The target is LYR motif-containing protein 4B-like, from Metazoa.

Target sequence: MAASEAKVFLSLYRQLLRESGKFSSYNFRNYFVRRVRDDFRSELASGKPVVREEFLVSARDMLALVQRQAAVGNMYAAPKMVLEKAGQATPK

Starting binder, a nanobody numbered sequentially along the chain: EVQLVESGGGLVQAGGSLGLSCSASGLALKVAEVGWYRQAPGKQREFVARIDVDGNTDYADTVKGRFTISRDNAKNTVYLQMNSLKPEDTAVYYCSSRFEDIAEYWGQGTLVTVSS

Predicted complex (target, then binder):
Amino acid sequence: MAASEAKVFLSLYRQLLRESGKFSSYNFRNYFVRRVRDDFRSELASGKPVVREEFLVSARDMLALVQRQAAVGNMYAAPKMVLEKAGQATPK
Amino acid sequence: EVQLVESGGGLVQAGGSLGLSCSASGLALKVAEVGWYRQAPGKQREFVARIDVDGNTDYADTVKGRFTISRDNAKNTVYLQMNSLKPEDTAVYYCSSRFEDIAEYWGQGTLVTVSS
């Protein structure tokens, strides 16, 4: 019996928050944490009784993106409070 | 839209039993922590019981051993079985569903009256 979609949904939320919190840049961290919260809140409020597969695919893609961007951003982070790149929404 | 609806309230004699149900529409309860709370007239709302996504349960000391929370994910419903009821259990009982730090929903409540 595969893990339920409910447990996957919860696990993805927790992983996304954890990985988004790893950004050394305050602006990137704040942007991605807020986006994760907003996206999951919107899905919960969608009026649908079951978790949508399209949302889960999108959440997994976002997790991979956040992990890559946090790793790359931390390698290129400027000295604290000197130069930070502002977080920008990327095209899906 | 998300709605939680409690049912099963009513009048029961002390020592009796009553089962409450909380059904959801617009939300799969299996993704959420679900709890029961109660509010007696003139008092603050208090915690009764909760069940998390993994099925772990927690109870207020005042109801331990008498009340049992359970979940039926196939019916999208959470239950509160109340045994050995006391007049002090008289209250409006509310179902609440919470997903982490971003969503919380409440039902309208169901009245339970325990006569001595």

Every structure described here was computed, and every verdict on binding was derived from scores on those computed structures, not from a laboratory measurement.

## Mutant 1: Ala28→Met

The first change, Ala28→Met in CDR1, improved predicted binding and became the current lead. In the starting model, the small Ala28 side chain met only Pro49 of the target. Met28 kept that contact and also reached Glu43, Leu44, Val50 and Val51, spanning the end of a target helix and the loop that follows it. The likely reason is size: a longer, flexible, nonpolar side chain can cover more of this largely nonpolar patch than a single methyl group can.

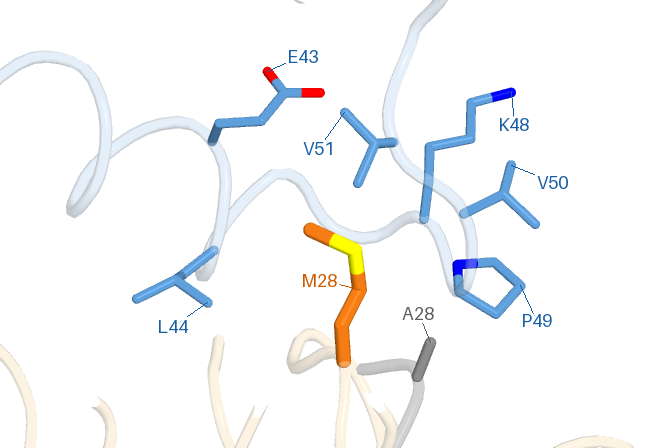
The change Ala28→Met, with the old side chain in gray, the new one in orange and target residues Glu43, Leu44, Lys48, Pro49, Val50 and Val51 in blue. These views use one predicted model apiece and draw its polar contacts as dashes; the text counts only contacts that most of the models share.

## Mutant 2: Met28→Leu + Asp101→Leu

Two changes were made together, Met28→Leu in CDR1 and Asp101→Leu in CDR3. Predicted binding was reduced, so the lead kept Met28 and Asp101. Leu28 still lay against the target's Pro49, Val50 and Val51, and its backbone hydrogen-bonded with the backbone of Leu44, but side-chain packing on Glu43 and Leu44 was gone. At position 101, the lead's Asp had formed a hydrogen bond to Tyr13 and a salt bridge with Arg37 of the target; Leu101 made no lasting contact. An uncharged side chain cannot replace that salt bridge, which probably contributed, though the pair does not show how much each change cost.

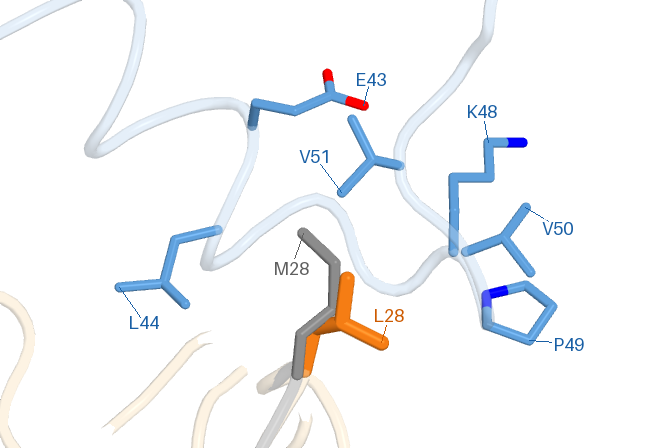
The change Met28→Leu beside target residues Glu43, Leu44, Lys48, Pro49, Val50 and Val51.

## Mutant 3: Phe99→Ile + Asp101→Glu

This mutant combined two CDR3 changes, Phe99→Ile and Asp101→Glu. Predicted binding was strongly reduced, and neither was kept. In the lead, Phe99 lay against Phe9, Leu10, Tyr13 and Leu44 of the target, while Asp101 bonded to Tyr13 and Arg37. The mutant gave no reliable placement of the binder, so there are no new contacts to compare. Ile is nonpolar but lacks an aromatic ring, and Glu keeps the negative charge on a longer side chain. Either difference might matter here; the result cannot be assigned to one of them.

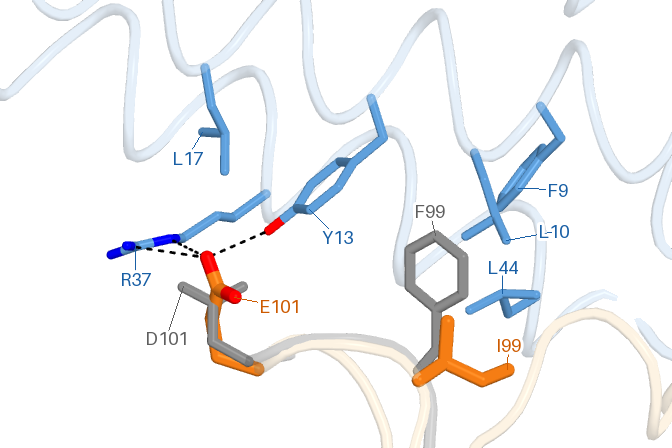
The changes Phe99→Ile and Asp101→Glu near target residues Phe9, Leu10, Tyr13, Leu17, Arg37 and Leu44.

## Mutant 4: Asp54→Leu + Glu100→Asn

Asp54→Leu in CDR2 was paired with Glu100→Asn in CDR3. The outcome was a strong reduction in predicted binding, and the current lead stayed as it was. Before the changes, Asp54 formed a salt bridge with the target's Lys7, and Glu100 formed another with Arg14 while also touching Leu10 and Tyr13. Both replacements are uncharged, so neither salt bridge could survive. That loss is a plausible cause, but the model again failed to settle on a dependable pose, and the two positions were not tested apart.

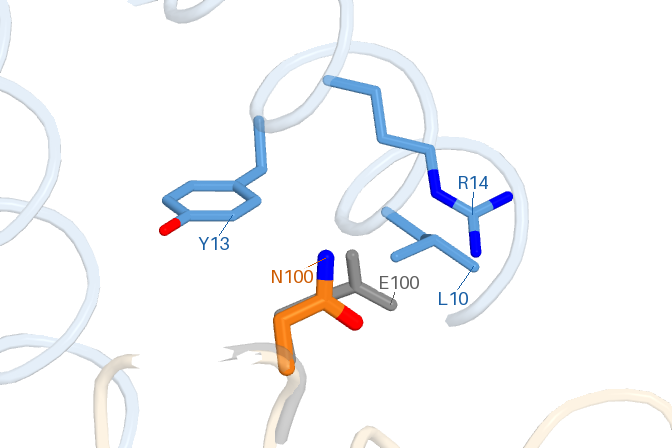
The change Glu100→Asn near target residues Leu10, Tyr13 and Arg14.

## Mutant 5: Lys30→Arg

A single CDR1 change, Lys30→Arg, improved predicted binding and was carried forward alongside Met28. Lys30 had made a salt bridge with Glu5 of the target and rested on Ala6. Arg30 kept the salt bridge, gave up the Ala6 contact, and gained packing on Ala2 and Val50 as well as a side-chain hydrogen bond to the backbone of Ala2. Both residues are positively charged, so charge alone does not separate them; the larger side chain of Arg, with more capacity for hydrogen bonding, probably does.

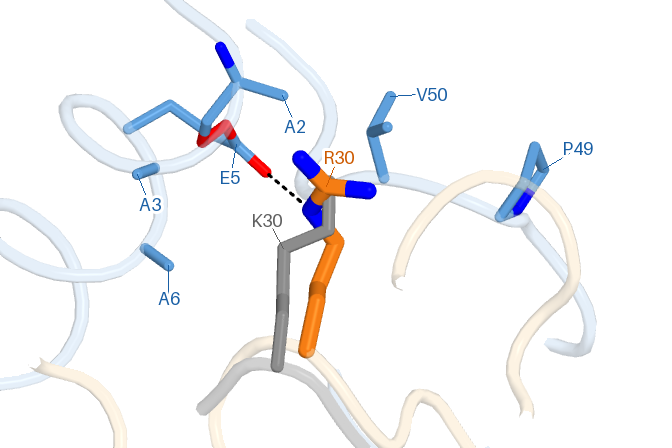
The change Lys30→Arg among target residues Ala2, Ala3, Glu5, Ala6, Pro49 and Val50.

## Mutant 6: Asp54→Gly + Glu100→Tyr

The next mutant carried Asp54→Gly in CDR2 and Glu100→Tyr in CDR3. Predicted binding was reduced, and the lead retained both acidic residues. Gly54 has no side chain to reach out with, and the salt bridge to the target's Lys7 shrank to a marginal contact. Tyr100 did find partners: it lay against Tyr13 and Arg14 and hydrogen-bonded to Arg14. It nevertheless lost the salt bridge with Arg14 and the contact with Leu10. Val53 of the binder gained packing on Leu10. The loss of two negative charges facing basic target residues may explain the decline, with the share of each unknown.

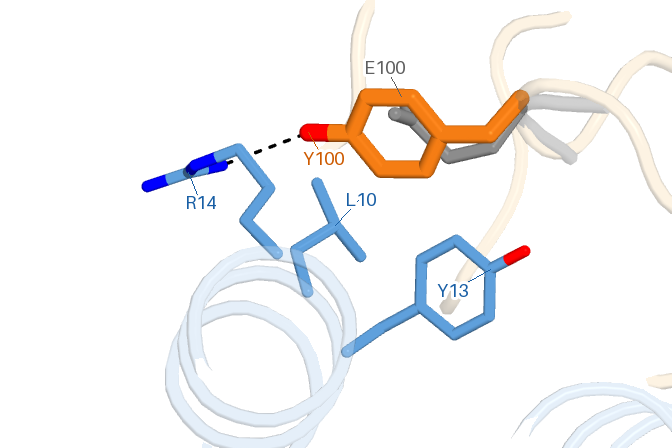
The change Glu100→Tyr near target residues Leu10, Tyr13 and Arg14.

## Mutant 7: Arg30→Lys + Ile102→Val

Here Arg30→Lys in CDR1 accompanied Ile102→Val in CDR3. The pair reduced predicted binding, so Arg30 and Ile102 remained. Lys30 held the salt bridge with the target's Glu5 and still touched Val50, but its hydrogen bond moved to the backbone of Pro49 and contact with Ala2 disappeared. Val102, slightly smaller than Ile, kept Tyr13, Arg37 and Arg41, along with its backbone hydrogen bond to Arg41, and lost Phe40. Met28 gained packing on Leu44. The first change simply undid the improvement seen with Arg30, so it probably accounts for part of the drop; any cost of Val102 remains unresolved.

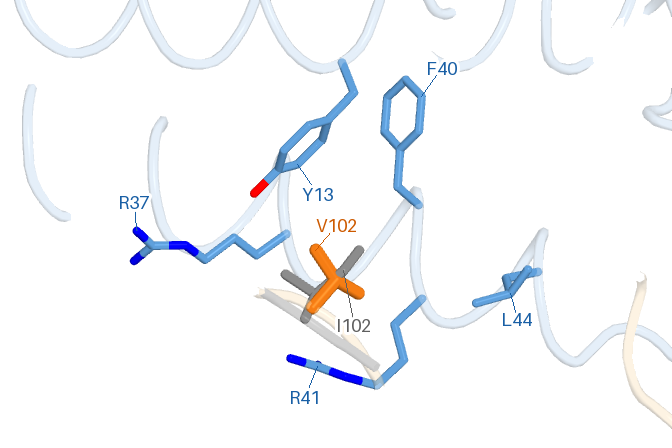
The change Ile102→Val near target residues Tyr13, Arg37, Phe40, Arg41 and Leu44.

## Mutant 8: Arg30→Pro + Phe99→Thr

Arg30→Pro in CDR1 and Phe99→Thr in CDR3 were introduced together, and predicted binding was reduced. The lead was unchanged. Pro30 only grazed Ala6 and Pro49 of the target, losing the salt bridge with Glu5 and the contacts at Ala2 and Val50. Thr99 kept Leu44 but no longer reached Phe9, Leu10 or Tyr13. Some compensation appeared in the model, with Val31 and Val53 of the binder both packing on Leu10. A small, partly polar side chain in place of an aromatic one is a likely weakness, as is the missing positive charge at position 30, but the pair does not separate them.

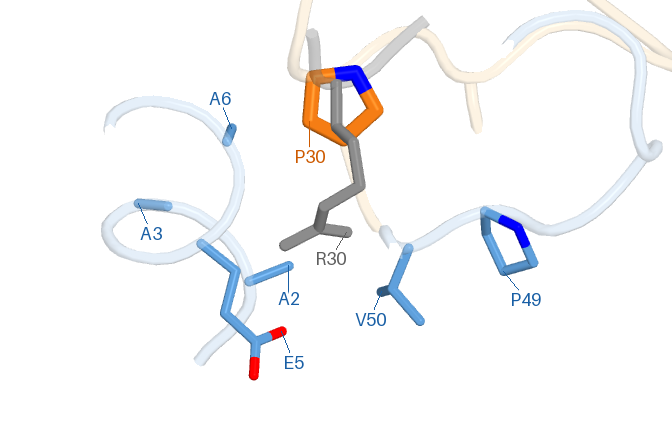
The change Arg30→Pro among target residues Ala2, Ala3, Glu5, Ala6, Pro49 and Val50.

## Mutant 9: Glu100→Pro

Tested alone in CDR3, Glu100→Pro strongly reduced predicted binding and was not kept. Glu100 had paired its negative charge with Arg14 of the target and had also rested on Leu10 and Tyr13. Pro has no charge to offer Arg14, which is a probable part of the explanation. Because no trustworthy pose emerged, the fate of the neighboring contacts cannot be described.

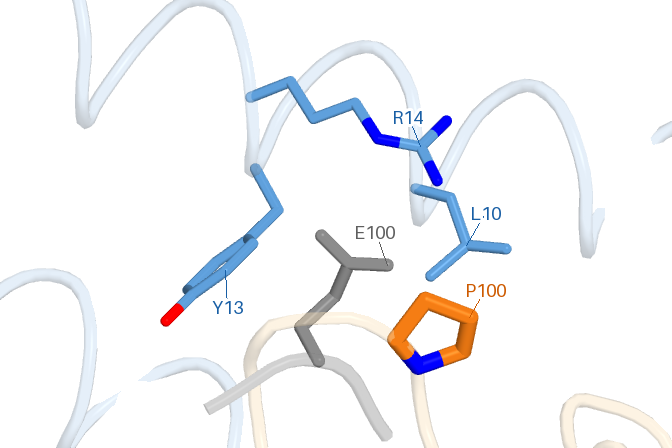
The change Glu100→Pro near target residues Leu10, Tyr13 and Arg14.

## Mutant 10: Asp54→Glu + Phe99→Trp

This mutant joined Asp54→Glu in CDR2 to Phe99→Trp in CDR3. Predicted binding improved, and both changes entered the current lead. Glu54 preserved the salt bridge with the target's Lys7, while its packing shifted from Lys7 to Ala3. Trp99 lay against the same target residues as Phe99 had: Phe9, Leu10, Tyr13 and Leu44. Elsewhere, Val2 met Ala45, Met28 met Leu44, and the backbones of binder Gly26 and target Gly47 became hydrogen-bonded; Arg30 lost its hydrogen bond to the backbone of Ala2. The larger aromatic surface of Trp may have helped, but the gain belongs to the pair as tested.

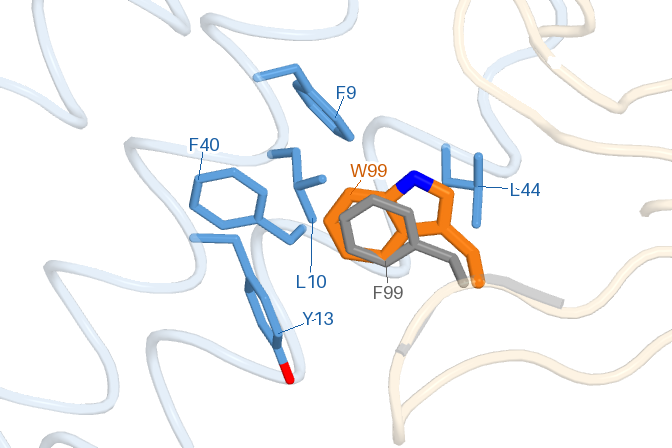
The change Phe99→Trp near target residues Phe9, Leu10, Tyr13, Phe40 and Leu44.

## Mutant 11: Glu54→Asp + Glu100→Asp

Both acidic side chains were shortened, through Glu54→Asp in CDR2 and Glu100→Asp in CDR3. Predicted binding was strongly reduced, leaving Glu at both positions in the lead. Glu54 had bridged to the target's Lys7 and touched Ala3; Glu100 had bridged to Arg14 and touched Leu10 and Tyr13. Since Asp carries the same charge as Glu, loss of charge cannot be the reason, and shorter reach is the simplest candidate. The binder had no dependable pose in this model, however, and the pair leaves open which position mattered more.

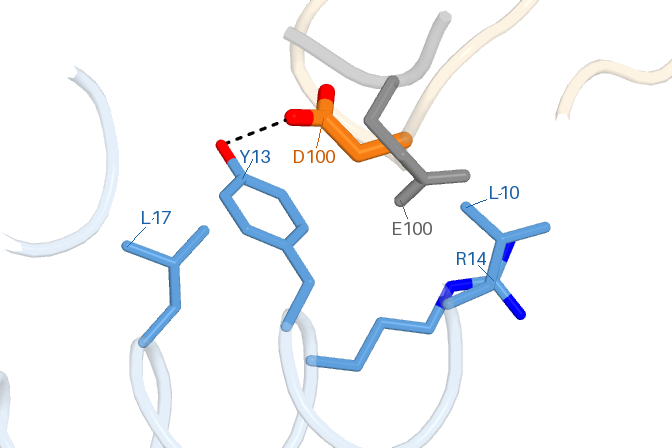
The change Glu100→Asp near target residues Leu10, Tyr13, Arg14 and Leu17.

## Mutant 12: Arg30→Met

With the single CDR1 change Arg30→Met, predicted binding was strongly reduced, and Arg30 was retained. The salt bridge with the target's Glu5 and the packing on Val50 vanished, leaving Met30 with a faint contact at Ala2. Met is long but uncharged, so the result suggests that length without positive charge is not enough here. Other contacts shifted too: Gly26 lost its backbone hydrogen bond with Gly47, Val53 lost Ala6, and Met28 exchanged Lys48 for Pro49.

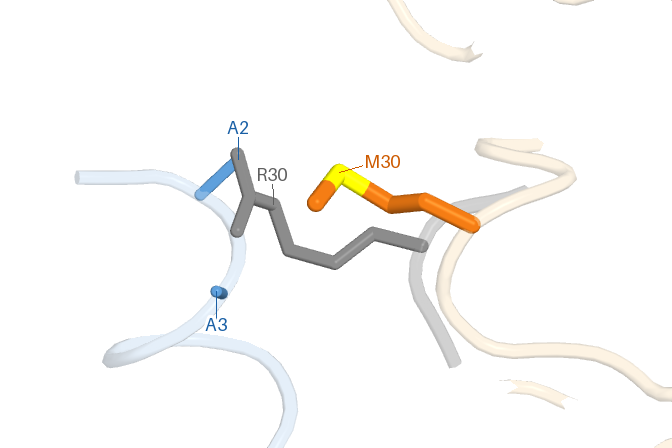
The change Arg30→Met beside target residues Ala2 and Ala3, with the old binder laid onto the new pose.

## Mutant 13: Gly26→Thr

Gly26→Thr, at the start of CDR1, left predicted binding essentially unchanged, and the lead kept Gly26. The backbone hydrogen bond between Gly26 and the target's Gly47 was lost, while the Thr26 side chain gained contact with Ala45 and Ser46. Its neighbor Leu27 picked up Phe9, Glu43 and Val50, whereas Met28 lost Glu43, Lys48 and its backbone hydrogen bond with Leu44. These gains and losses may roughly cancel.

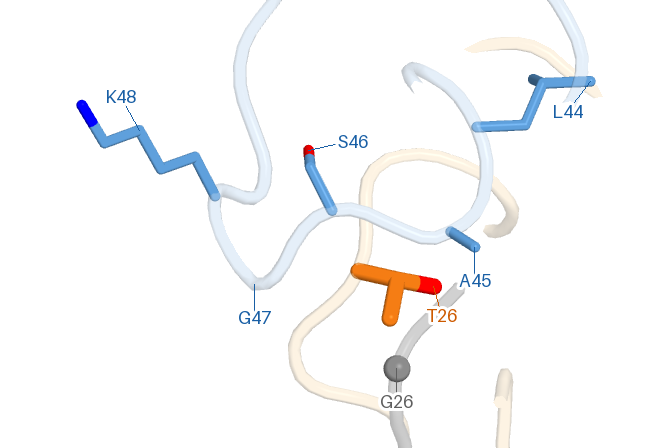
The change Gly26→Thr near target residues Leu44, Ala45, Ser46, Gly47 and Lys48.

## Mutant 14: Met28→Ala

Met28→Ala, a single change in CDR1, strongly reduced predicted binding and was dropped. Met28 had covered Glu43, Leu44, Lys48, Val50 and Val51 of the target. Ala28 kept only the backbone hydrogen bond with Leu44, as its side chain was too small to maintain the packing. That loss of nonpolar contact is the likely cause, in line with the gain when Met first replaced Ala. Backbone hydrogen bonds from Gly26 to Gly47 and from Asp101 to Arg37 were also lost.

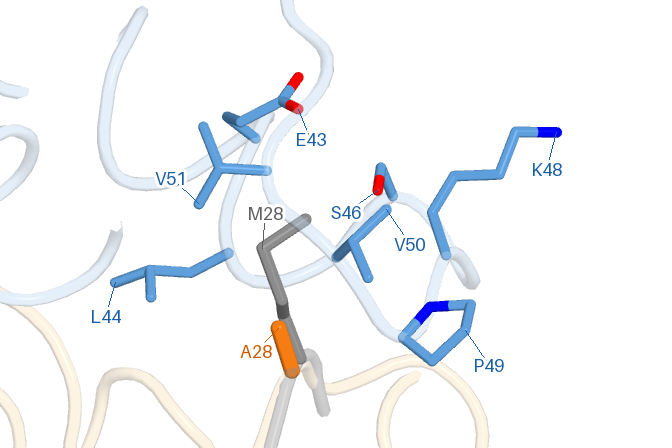
The change Met28→Ala near target residues Glu43, Leu44, Ser46, Lys48, Pro49, Val50 and Val51.

## Mutant 15: Met28→Phe

At the same CDR1 position, Met28→Phe also strongly reduced predicted binding, and Met28 stayed in the lead. Phe28 still packed broadly, against the target's Leu44, Lys48, Pro49, Val50 and Val51, but lost Glu43 and the backbone hydrogen bond with Leu44. Gly26 lost its bond with Gly47 and Val31 its contact with Phe9, while Glu54 gained packing on Lys7 and Trp99 on Phe40. The contacts do not fully account for so large a drop. A bulky, rigid ring may simply suit this site less well than flexible Met.

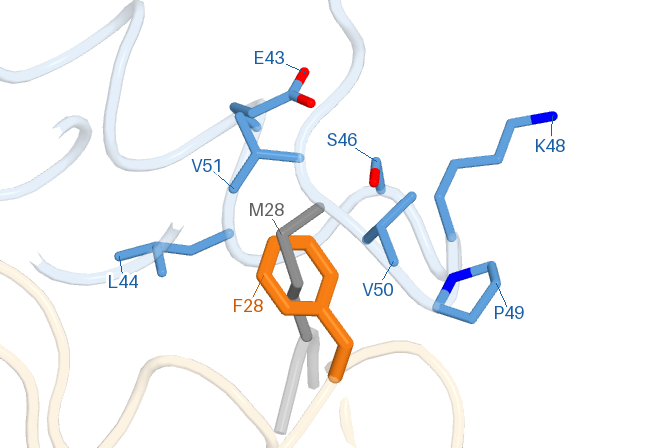
The change Met28→Phe near target residues Glu43, Leu44, Ser46, Lys48, Pro49, Val50 and Val51.

## Mutant 16: Tyr105→Asn

Tyr105→Asn, near the end of CDR3, reduced predicted binding and was not carried forward. Tyr105 had only brushed Leu44 and Ala45 of the target, and Asn105 made no steady contact at all. That direct loss looks small. Elsewhere, Ile102 gained Leu44, but Met28 lost Glu43, and the backbone hydrogen bonds from Gly26 to Gly47 and from Asp101 to Arg37 disappeared. Replacing a large aromatic residue with a small polar one may have disturbed its surroundings, though the contacts do not prove it.

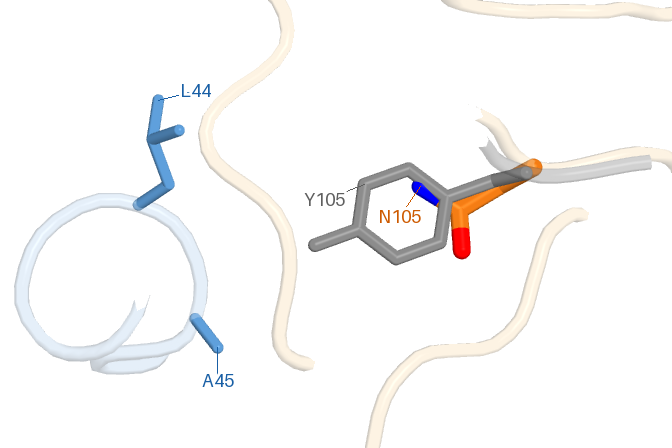
The change Tyr105→Asn near target residues Leu44 and Ala45.

## Mutant 17: Arg30→Phe + Tyr105→Asn

Arg30→Phe in CDR1 was combined with Tyr105→Asn in CDR3. Predicted binding was reduced, and neither change was adopted. Phe30 packed on the target's Ala2, Glu5, Ala6, Pro49 and Val50, a wider spread than Arg30 had, but without the salt bridge to Glu5. Asn105 again made no steady contact. Ile102 gained Leu44, while Met28 lost Lys48 and Val50 and Gly26 lost its bond with Gly47. Tyr105→Asn was already unfavorable alone, so the separate effect of Phe30 cannot be read from this result.

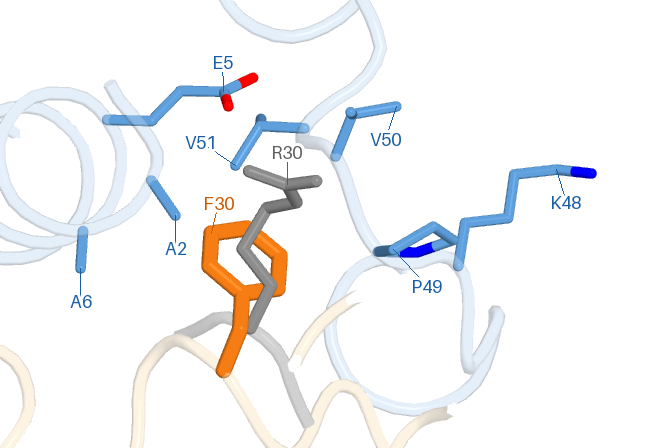
The change Arg30→Phe near target residues Ala2, Glu5, Ala6, Lys48, Pro49, Val50 and Val51.

## The final lead

The best design overall was the lead established by Asp54→Glu + Phe99→Trp, which also carried Ala28→Met and Lys30→Arg. Its predicted binding was greatly improved over the starting nanobody.

Final binder sequence: EVQLVESGGGLVQAGGSLGLSCSASGLMLRVAEVGWYRQAPGKQREFVARIDVEGNTDYADTVKGRFTISRDNAKNTVYLQMNSLKPEDTAVYYCSSRWEDIAEYWGQGTLVTVSS

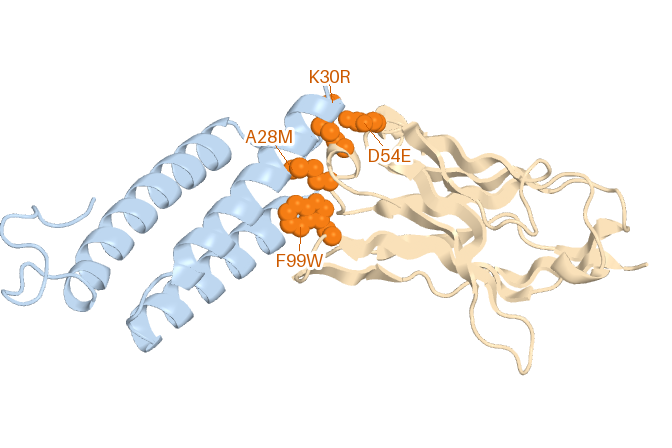
The whole final complex, with the target in pale blue, the binder in pale orange and the side chains that differ from the start as orange spheres.

## What this target wants from a binder

The predictions favor a nonpolar CDR1 contact flanked by charged ones. At position 28, Met suited the patch around target residues Leu44, Val50 and Val51; Ala and Phe were each much less favorable, and Leu was tried only with another change. Position 30 favored Arg, facing Glu5. Lys was weaker and Met far weaker, while Pro and Phe appeared only in unfavorable pairs.

An acidic residue at position 54 is favored opposite Lys7. Glu is the present choice, although its advantage over Asp was never isolated. Glu100, opposite Arg14, deserves particular care: Pro was strongly unfavorable alone, and Asn, Tyr and Asp all appeared in pairs that lost predicted binding. Asp101, which contacts Tyr13 and Arg37, is also best kept, with the caution that its replacements were tested only in pairs.

Position 99 appears to need a large aromatic side chain against Phe9, Leu10, Tyr13 and Leu44. Trp arrived in an improved pair, while Ile and Thr belonged to reduced ones. Ile102 is a reasonable residue to retain, though the evidence against Val is confounded. Tyr105 is worth keeping despite its slight direct contact, whereas position 26 tolerated either Gly or Thr. Overall, the predictions advise against removing charges that face Glu5, Lys7, Arg14 or Arg37, and against shrinking the nonpolar side chains at positions 28 and 99.